# Design review: a minibinder against a Prevotellaceae DUF2019 protein

The target was a DUF2019 domain-containing protein from Prevotellaceae, possibly a single domain of it.

Target sequence: MRNIRTIEGALNLFEKNAIIQGEAIISGNYKICNKTHDIITKCINFLKKKNKMDLLLPYLEHKNVSVRYIAASALLPLYTKESKKTLKWIRKKDKSIIGLNAEITLDEWRKEKWMKIIKKLWPKPCVL

Starting minibinder sequence: VISAEHIRQSALFALRNPYSAAGIPRERIKELGLIDSPETDELFDEAVRRFYRRHGLSPEDAQ

This is the structural model for those sequences.
């Protein structure tokens, strides 16, 4: 879990845990959802520190819908147009709960609630 | 059929994701009350209704 030492390692761990999280969300295993969420957050923070968030962009077209969703959520402030395109596709095509999550994320992004709160508490938290 | 509680838990992850993407740990999000409000409770109830609607299920199944 504390074994994120390389960019390649962060990307692999992100992908692995995003797949597991998607399965856990669908099955309702909230403990696994929380565990994978914490690992994914560490991967994102590592990539931010290395200024390599752009390496998540190919995951917007990943075969696994959960990987697409989590990557789009992470990239939304930085690559807004590309991320919204992916979220809209997931909302339209995925009939599982992940499709609903994409809808929620798009709705909340439109409200700009997250950006106002993040700016207040974490001005310029990482990048742009 | 997927339960209302399951749908609410999933919606929690959707609300939490942008804070996590900004680098805020899960425990800190909870500590600050960023997703613990009457507006969030309303969103959870709406998420249940939307999920059942998307699957052609009756509102009674949301109970």

Every structure and outcome here was computed, and nothing about binding was measured.

## The middle of helix 1

Trial 1 made F13Q and A14V in the binder's first helix, and the variant underperformed the starting design in silico. Binder F13 had rested against target C33 and N34, and binder A14 against target N101 and I104. The variant could not be placed reliably on the target, so there were no new contacts to explain the result. The starting design remained the current lead.

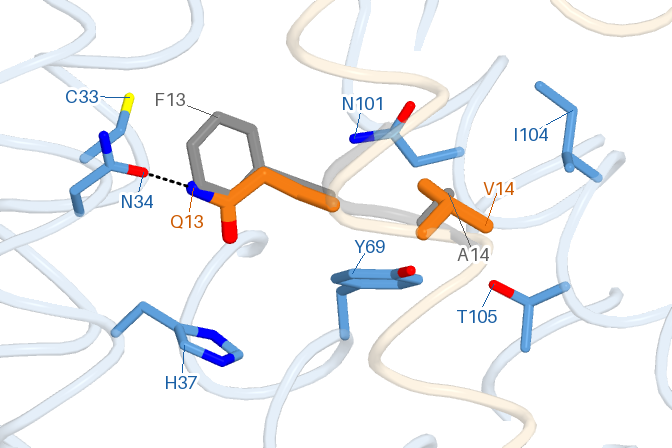
F13Q and A14V are shown with old side chains in gray and new ones in orange, among target residues in blue, including C33, N34, N101 and I104. In every panel, a dashed line is a polar contact in that particular model; the discussion ignores those that don't recur across predictions.

Trial 2 paired F13Q with P18L, also in helix 1, and came out far ahead of the starting design in the prediction. Binder Q13 traded the phenylalanine's contacts for hydrogen bonds to target Q21 and H37 and packing against target Q21 and I25, a partly polar site suited to an amide. Binder P18 had leaned on target W114, while L18 also reached target T105 and E108. Leucine offers more nonpolar surface and restores the backbone NH that proline lacks, so it may have helped both packing and helix geometry. Neither change was tested alone, and both were carried forward in the new lead.

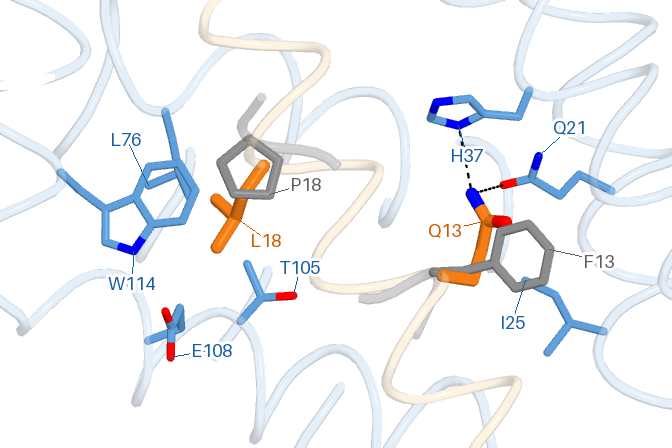
F13Q and P18L are shown with target Q21, I25, H37, T105, E108 and W114.

Trial 3 added A14V and the loop change P25T, and the result outperformed the current lead in silico. Binder V14 kept the alanine's contacts with target N101 and I104 and extended to T105, plausibly filling spare room. Binder T25 only grazed target T41, where the proline had made no lasting contact, though an effect on the loop's shape could not be excluded. F13Q and A14V, which had fallen behind as a pair in trial 1, now sat together in a better design, suggesting that their value depended on the surrounding sequence. The current lead now carried F13Q, A14V, P18L and P25T.

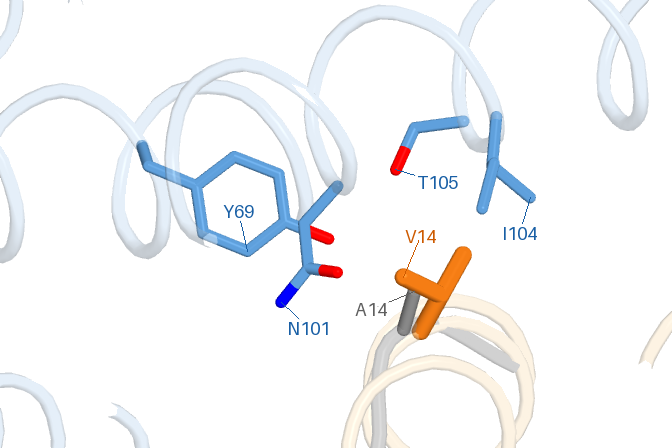
A14V is shown beside target Y69, N101, I104 and T105.

## The ends of helix 1 and the face of helix 3

Trial 4 placed H6D and A22D at opposite ends of helix 1 and came out far behind the current lead in the prediction. Binder H6 had hydrogen-bonded to the backbone of target I25, I26 and G28 while lying against I26, S27 and G28. D6 replaced all of this with a hydrogen bond to target Y30. A charged aspartate cannot donate to backbone carbonyls, which may explain the loss. Binder position 22 touched the target only lightly with either residue, but the added charge could also have mattered. Neither change was kept.

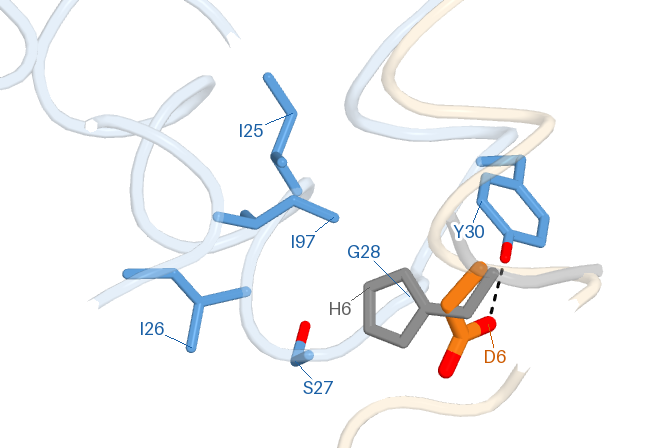
H6D is shown with target I25, I26, S27, G28 and Y30.

With N17Q and Y19W in the later part of helix 1, trial 5 underperformed the current lead in silico. Binder Q17 turned the asparagine's faint contacts with target Q21 and H37 into hydrogen bonds, and binder W19 lay against target W114 as the tyrosine had. Elsewhere, binder H6 lost its hydrogen bond to target I26, and binder A21 its packing with target A74. The larger side chains may have shifted the helix, and both were dropped.

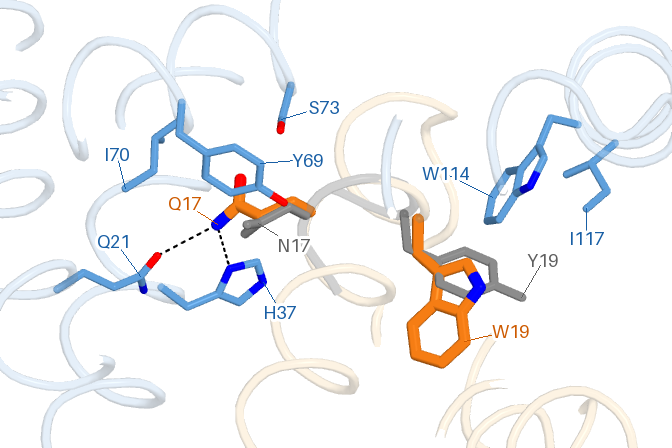
N17Q and Y19W are shown near target Q21, H37, W114 and I117.

Trial 6 combined A21L in helix 1 with R50L in helix 3 and came out about level with the current lead in the prediction. Binder L21 retained the alanine's packing against target A74 and P77 and added I118, but lost the backbone hydrogen bond to target K48. Binder L50 gave up the arginine's salt bridges to target E103 and D107 and simply rested against E103. A nonpolar gain may have offset a polar loss, or both changes may have mattered little. The lead stayed as it was.

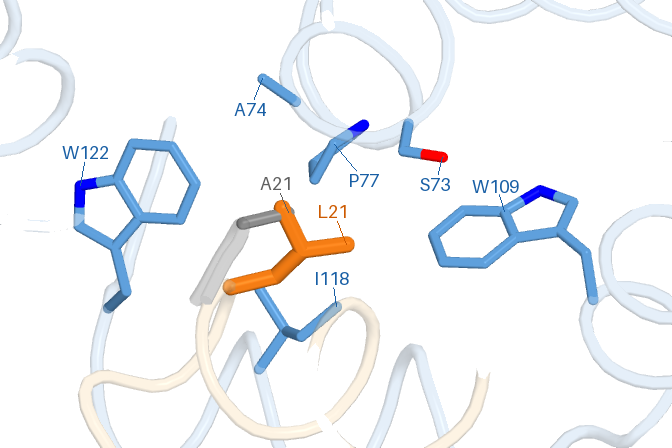
A21L is shown among target A74, P77, W109 and I118.

In trial 7, the helix 1 changes I7N and Y19Q underperformed the current lead in silico by a wide margin. Binder I7 had brushed target I97 and L100, and binder Y19 had lain against target W114. No dependable arrangement of the complex emerged for the variant, which was discarded. Polar amides may have been poor partners for those nonpolar surfaces, but no new contacts were available to confirm this.

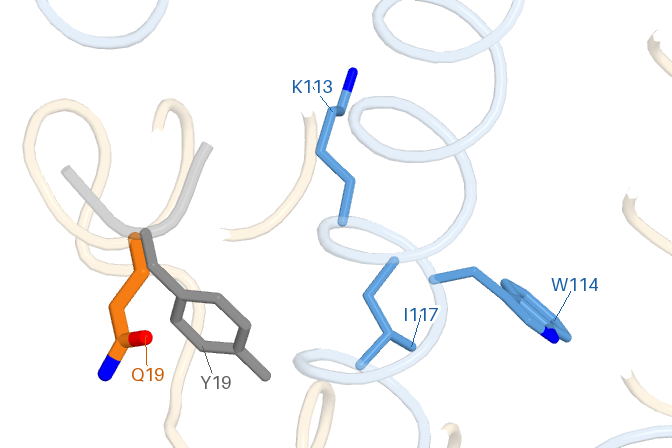
Y19Q is shown beside target K113, W114 and I117.

Trial 8 made A11S in helix 1 and E39D in helix 3, and it roughly matched the current lead in silico. Binder A11 had only skimmed target N101 and I104, binder E39 had formed a salt bridge with target K111, and neither replacement held a consistent contact. The shorter aspartate presumably fell short of the lysine, and the even result suggested that this salt bridge was dispensable. The changes were not adopted.

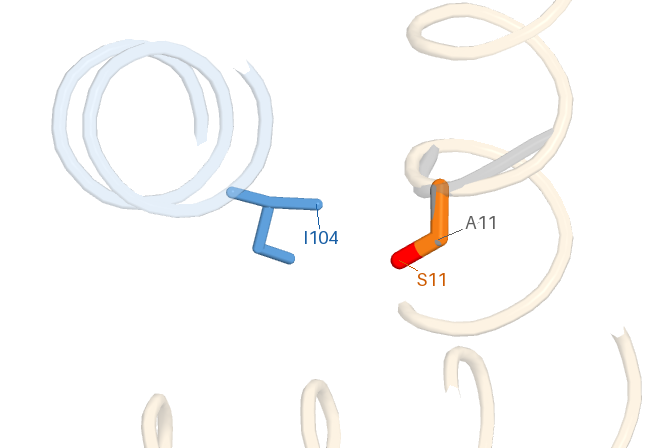
A11S is shown next to target I104.

Trial 9, with R16Y and Y19F in helix 1, came out about even with the current lead in the prediction. Binder Y16 stayed against target H37 but lacked the arginine's hydrogen bond to target N34. Binder F19 kept the contact with target W114 and added I117, suggesting that the tyrosine hydroxyl was unnecessary there. The lead was unchanged.

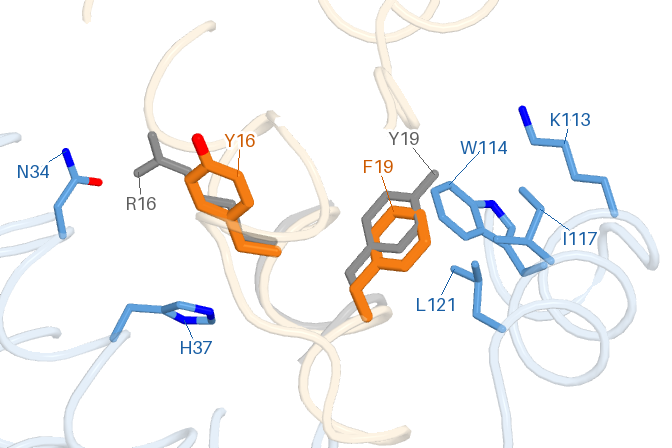
R16Y and Y19F are shown with target N34, H37, W114 and I117.

## The surface around target E108 and W114

Trial 10 introduced L15K in helix 1 and R50Y in helix 3, and the pair came out far behind the current lead in the prediction. Binder L15 had packed against target E108 and W114, whereas K15 kept only W114 and formed no salt bridge with the glutamate. Binder Y50 rested on target E103 without the arginine's salt bridges. Trial 6 had tolerated losing those bridges, so a charge at position 15 was a plausible cause, although the two changes were not separated. Both were dropped.

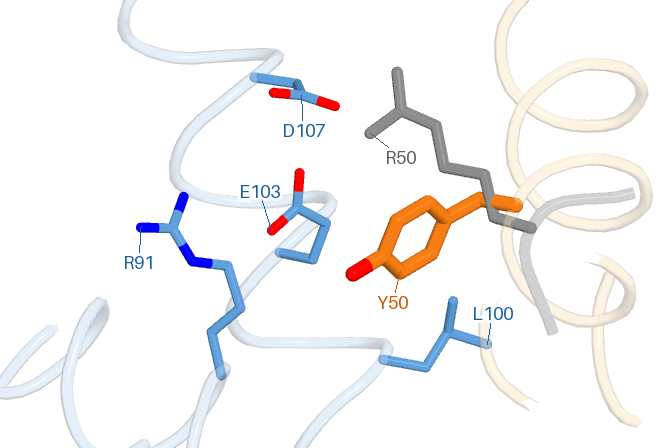
R50Y is shown among target R91, L100, E103 and D107.

The helix 1 changes of trial 11, H6Q and L18Y, underperformed the current lead in silico. Binder Q6 lost the histidine's backbone hydrogen bonds and kept only its packing against target G28. Binder Y18 retained the leucine's contacts with target E108 and W114, and it added packing and hydrogen bonds to the backbone at target T105 and W109. Binder L15, meanwhile, lost its contact with target E108. The losses at positions 6 and 15 may have outweighed the tyrosine's new contacts, and neither change was carried forward.

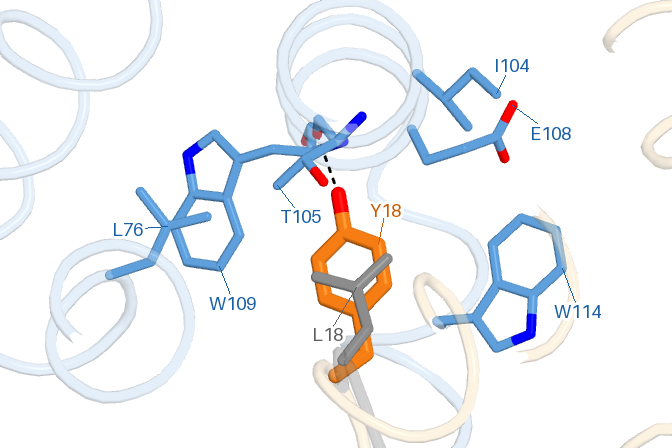
L18Y is shown with target T105, E108, W109 and W114.

Trial 12 paired L15M in helix 1 with E39Y in helix 3 and heavily underperformed the current lead in silico. Like the lysine before it, binder M15 held target W114 but lost E108. Binder Y39 exchanged the salt bridge for hydrogen bonds to target E108 and K111 and packing against E108 and K113. Since that bridge had seemed dispensable in trial 8, the likelier causes were the loss of leucine's branched shape or the arrival of a bulky ring nearby. The lead was retained.

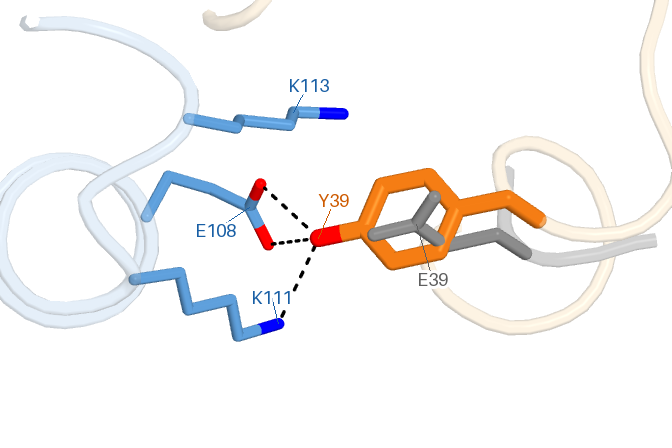
E39Y is shown beside target E108, K111 and K113.

Trial 13 made Y19H in helix 1 and R26E in helix 2, and it came out behind the current lead in the prediction. Binder H19 still met target W114. Binder R26 had lain against target N34 and formed a salt bridge with target D38, while E26 merely grazed target H37. Reversing the charge near an aspartate probably hurt, though the smaller, more polar ring at position 19 could have contributed. Neither change was kept.

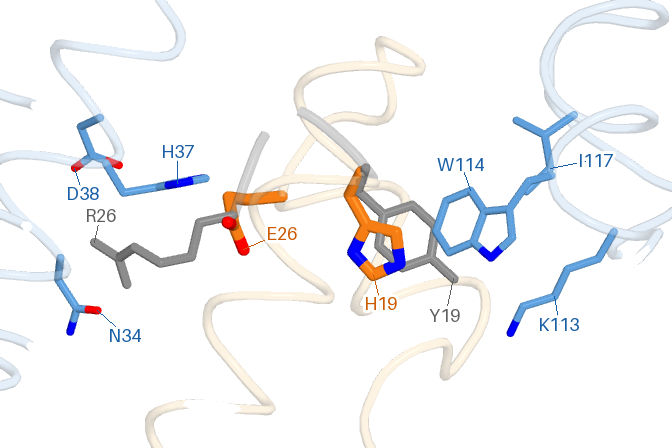
Y19H and R26E are shown with target N34, H37, D38 and W114.

Carrying V14I in helix 1 and E39M in helix 3, trial 14 underperformed the current lead in silico. Binder I14 touched the same target residues as valine, N101, I104 and T105, and binder M39 lost the salt bridge and scarcely reached target K113. Along helix 3, binder L43, F51 and H55 lost contacts with target E108, I97 and K95, respectively. The extra bulk at position 14 may have nudged that helix, but the methionine could also have done so. The variant was set aside.

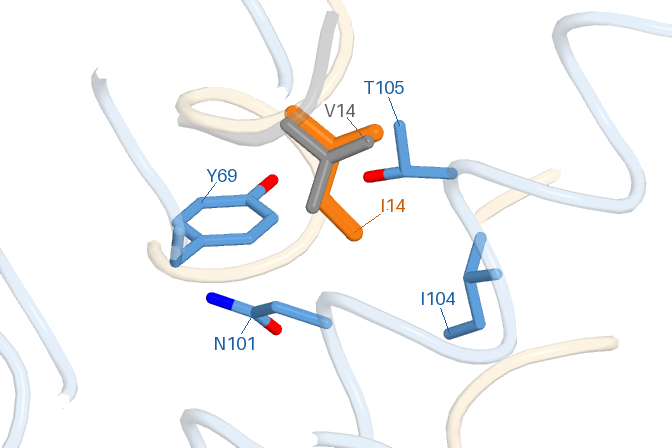
V14I is shown among target Y69, N101, I104 and T105.

Trial 15 put Q9T and L18R into helix 1 and came out well behind the current lead in the prediction, a large setback. The shorter binder T9 kept only a trace of the glutamine's packing against target Y30. Binder R18 formed a salt bridge with target E108 and lay along target K113, W114 and I117. Its binder neighbours V14, L15 and Y19, however, lost their packing with target T105, E108 and W114, respectively. The long, charged side chain appeared to gain contacts at their expense, and the lead stood.

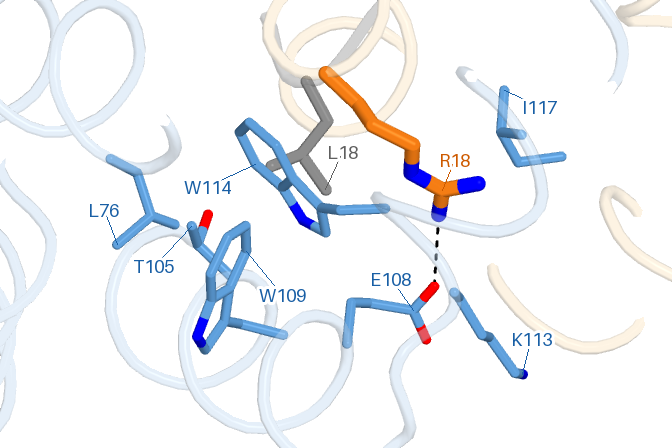
L18R is shown with target E108, K113, W114 and I117.

In trial 16, Y19Q and A22L near the end of helix 1 greatly underperformed the current lead in silico. Binder Q19 left target W114 and found no stable partner. Binder L22 packed against target P77, W109, W114 and I118, where the alanine had made only glancing contacts. Both trials containing Y19Q had now fallen far behind, which pointed to the missing ring, although crowding by the leucine remained possible. Both changes were discarded.

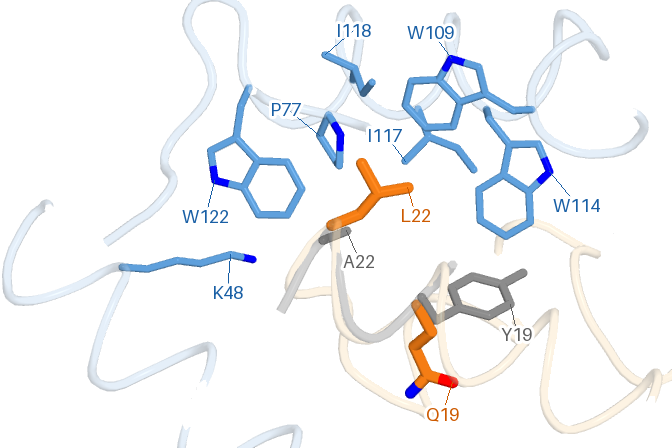
Y19Q and A22L are shown among target P77, W109, W114 and I118.

Trial 17 made V14Y and Y19I in helix 1, and the variant came out far behind the current lead in the prediction. Binder Y14 kept target N101 but left I104 and T105 for I25, Y69 and I98, with a backbone hydrogen bond to Y69. Binder I19 still touched target W114, while binder L15 and L18 both lost target E108. The tyrosine was probably too large for the valine's site, though the loss of the ring at position 19 may have added to the cost. Neither change was adopted.

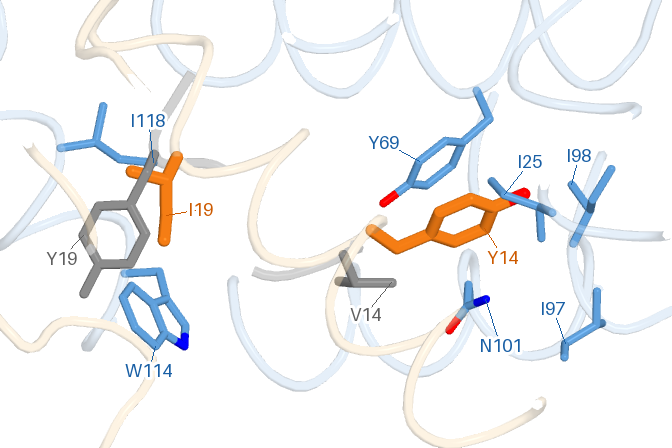
V14Y and Y19I are shown with target I25, Y69, I98, N101 and W114.

## The interface as a whole

The best design came from trial 3 and carried F13Q, A14V, P18L and P25T. It far outperformed the starting design in silico, and its interface was predicted with confidence.

Final sequence: VISAEHIRQSALQVLRNLYSAAGITRERIKELGLIDSPETDELFDEAVRRFYRRHGLSPEDAQ

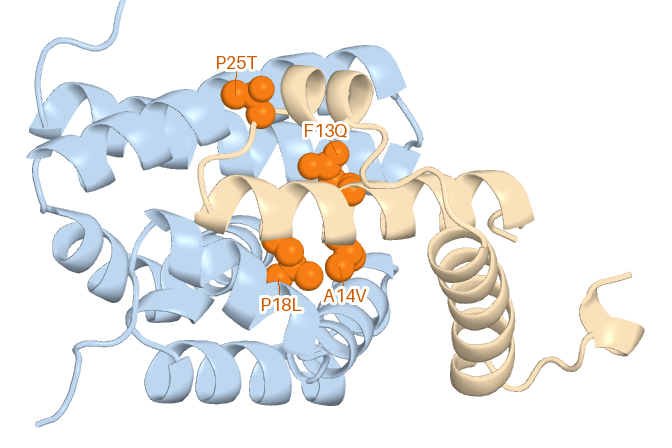
The whole final complex is shown with the target in pale blue, the binder in pale orange and the side chains that differ from the start as orange spheres.

The predictions favored a binder whose first helix laid nonpolar side chains along the target surface from N101 to W114: valine at position 14, leucines at 15 and 18, and tyrosine or phenylalanine at 19. Around these, they favored binder H6 against the target backbone at I25, I26 and G28, binder Q13 beside target Q21 and H37, and binder R26 opposite target D38. On helix 3, binder F51 covered target I97 and L100 and binder R54 paired with target E103, though neither was varied. The salt bridges of binder E39 and R50 looked more negotiable, as did the side chains at positions 11, 16 and 21.

Because changes always came in pairs, each single-position preference was an inference. With that limit, the predictions favored keeping histidine at binder position 6 and avoiding anything larger than valine at 14, lysine or methionine at 15, arginine at 18, glutamine at 19 and an acid at 26. They repeatedly preferred the existing snug packing of helix 1 to bulkier side chains that made new contacts while their neighbours lost old ones.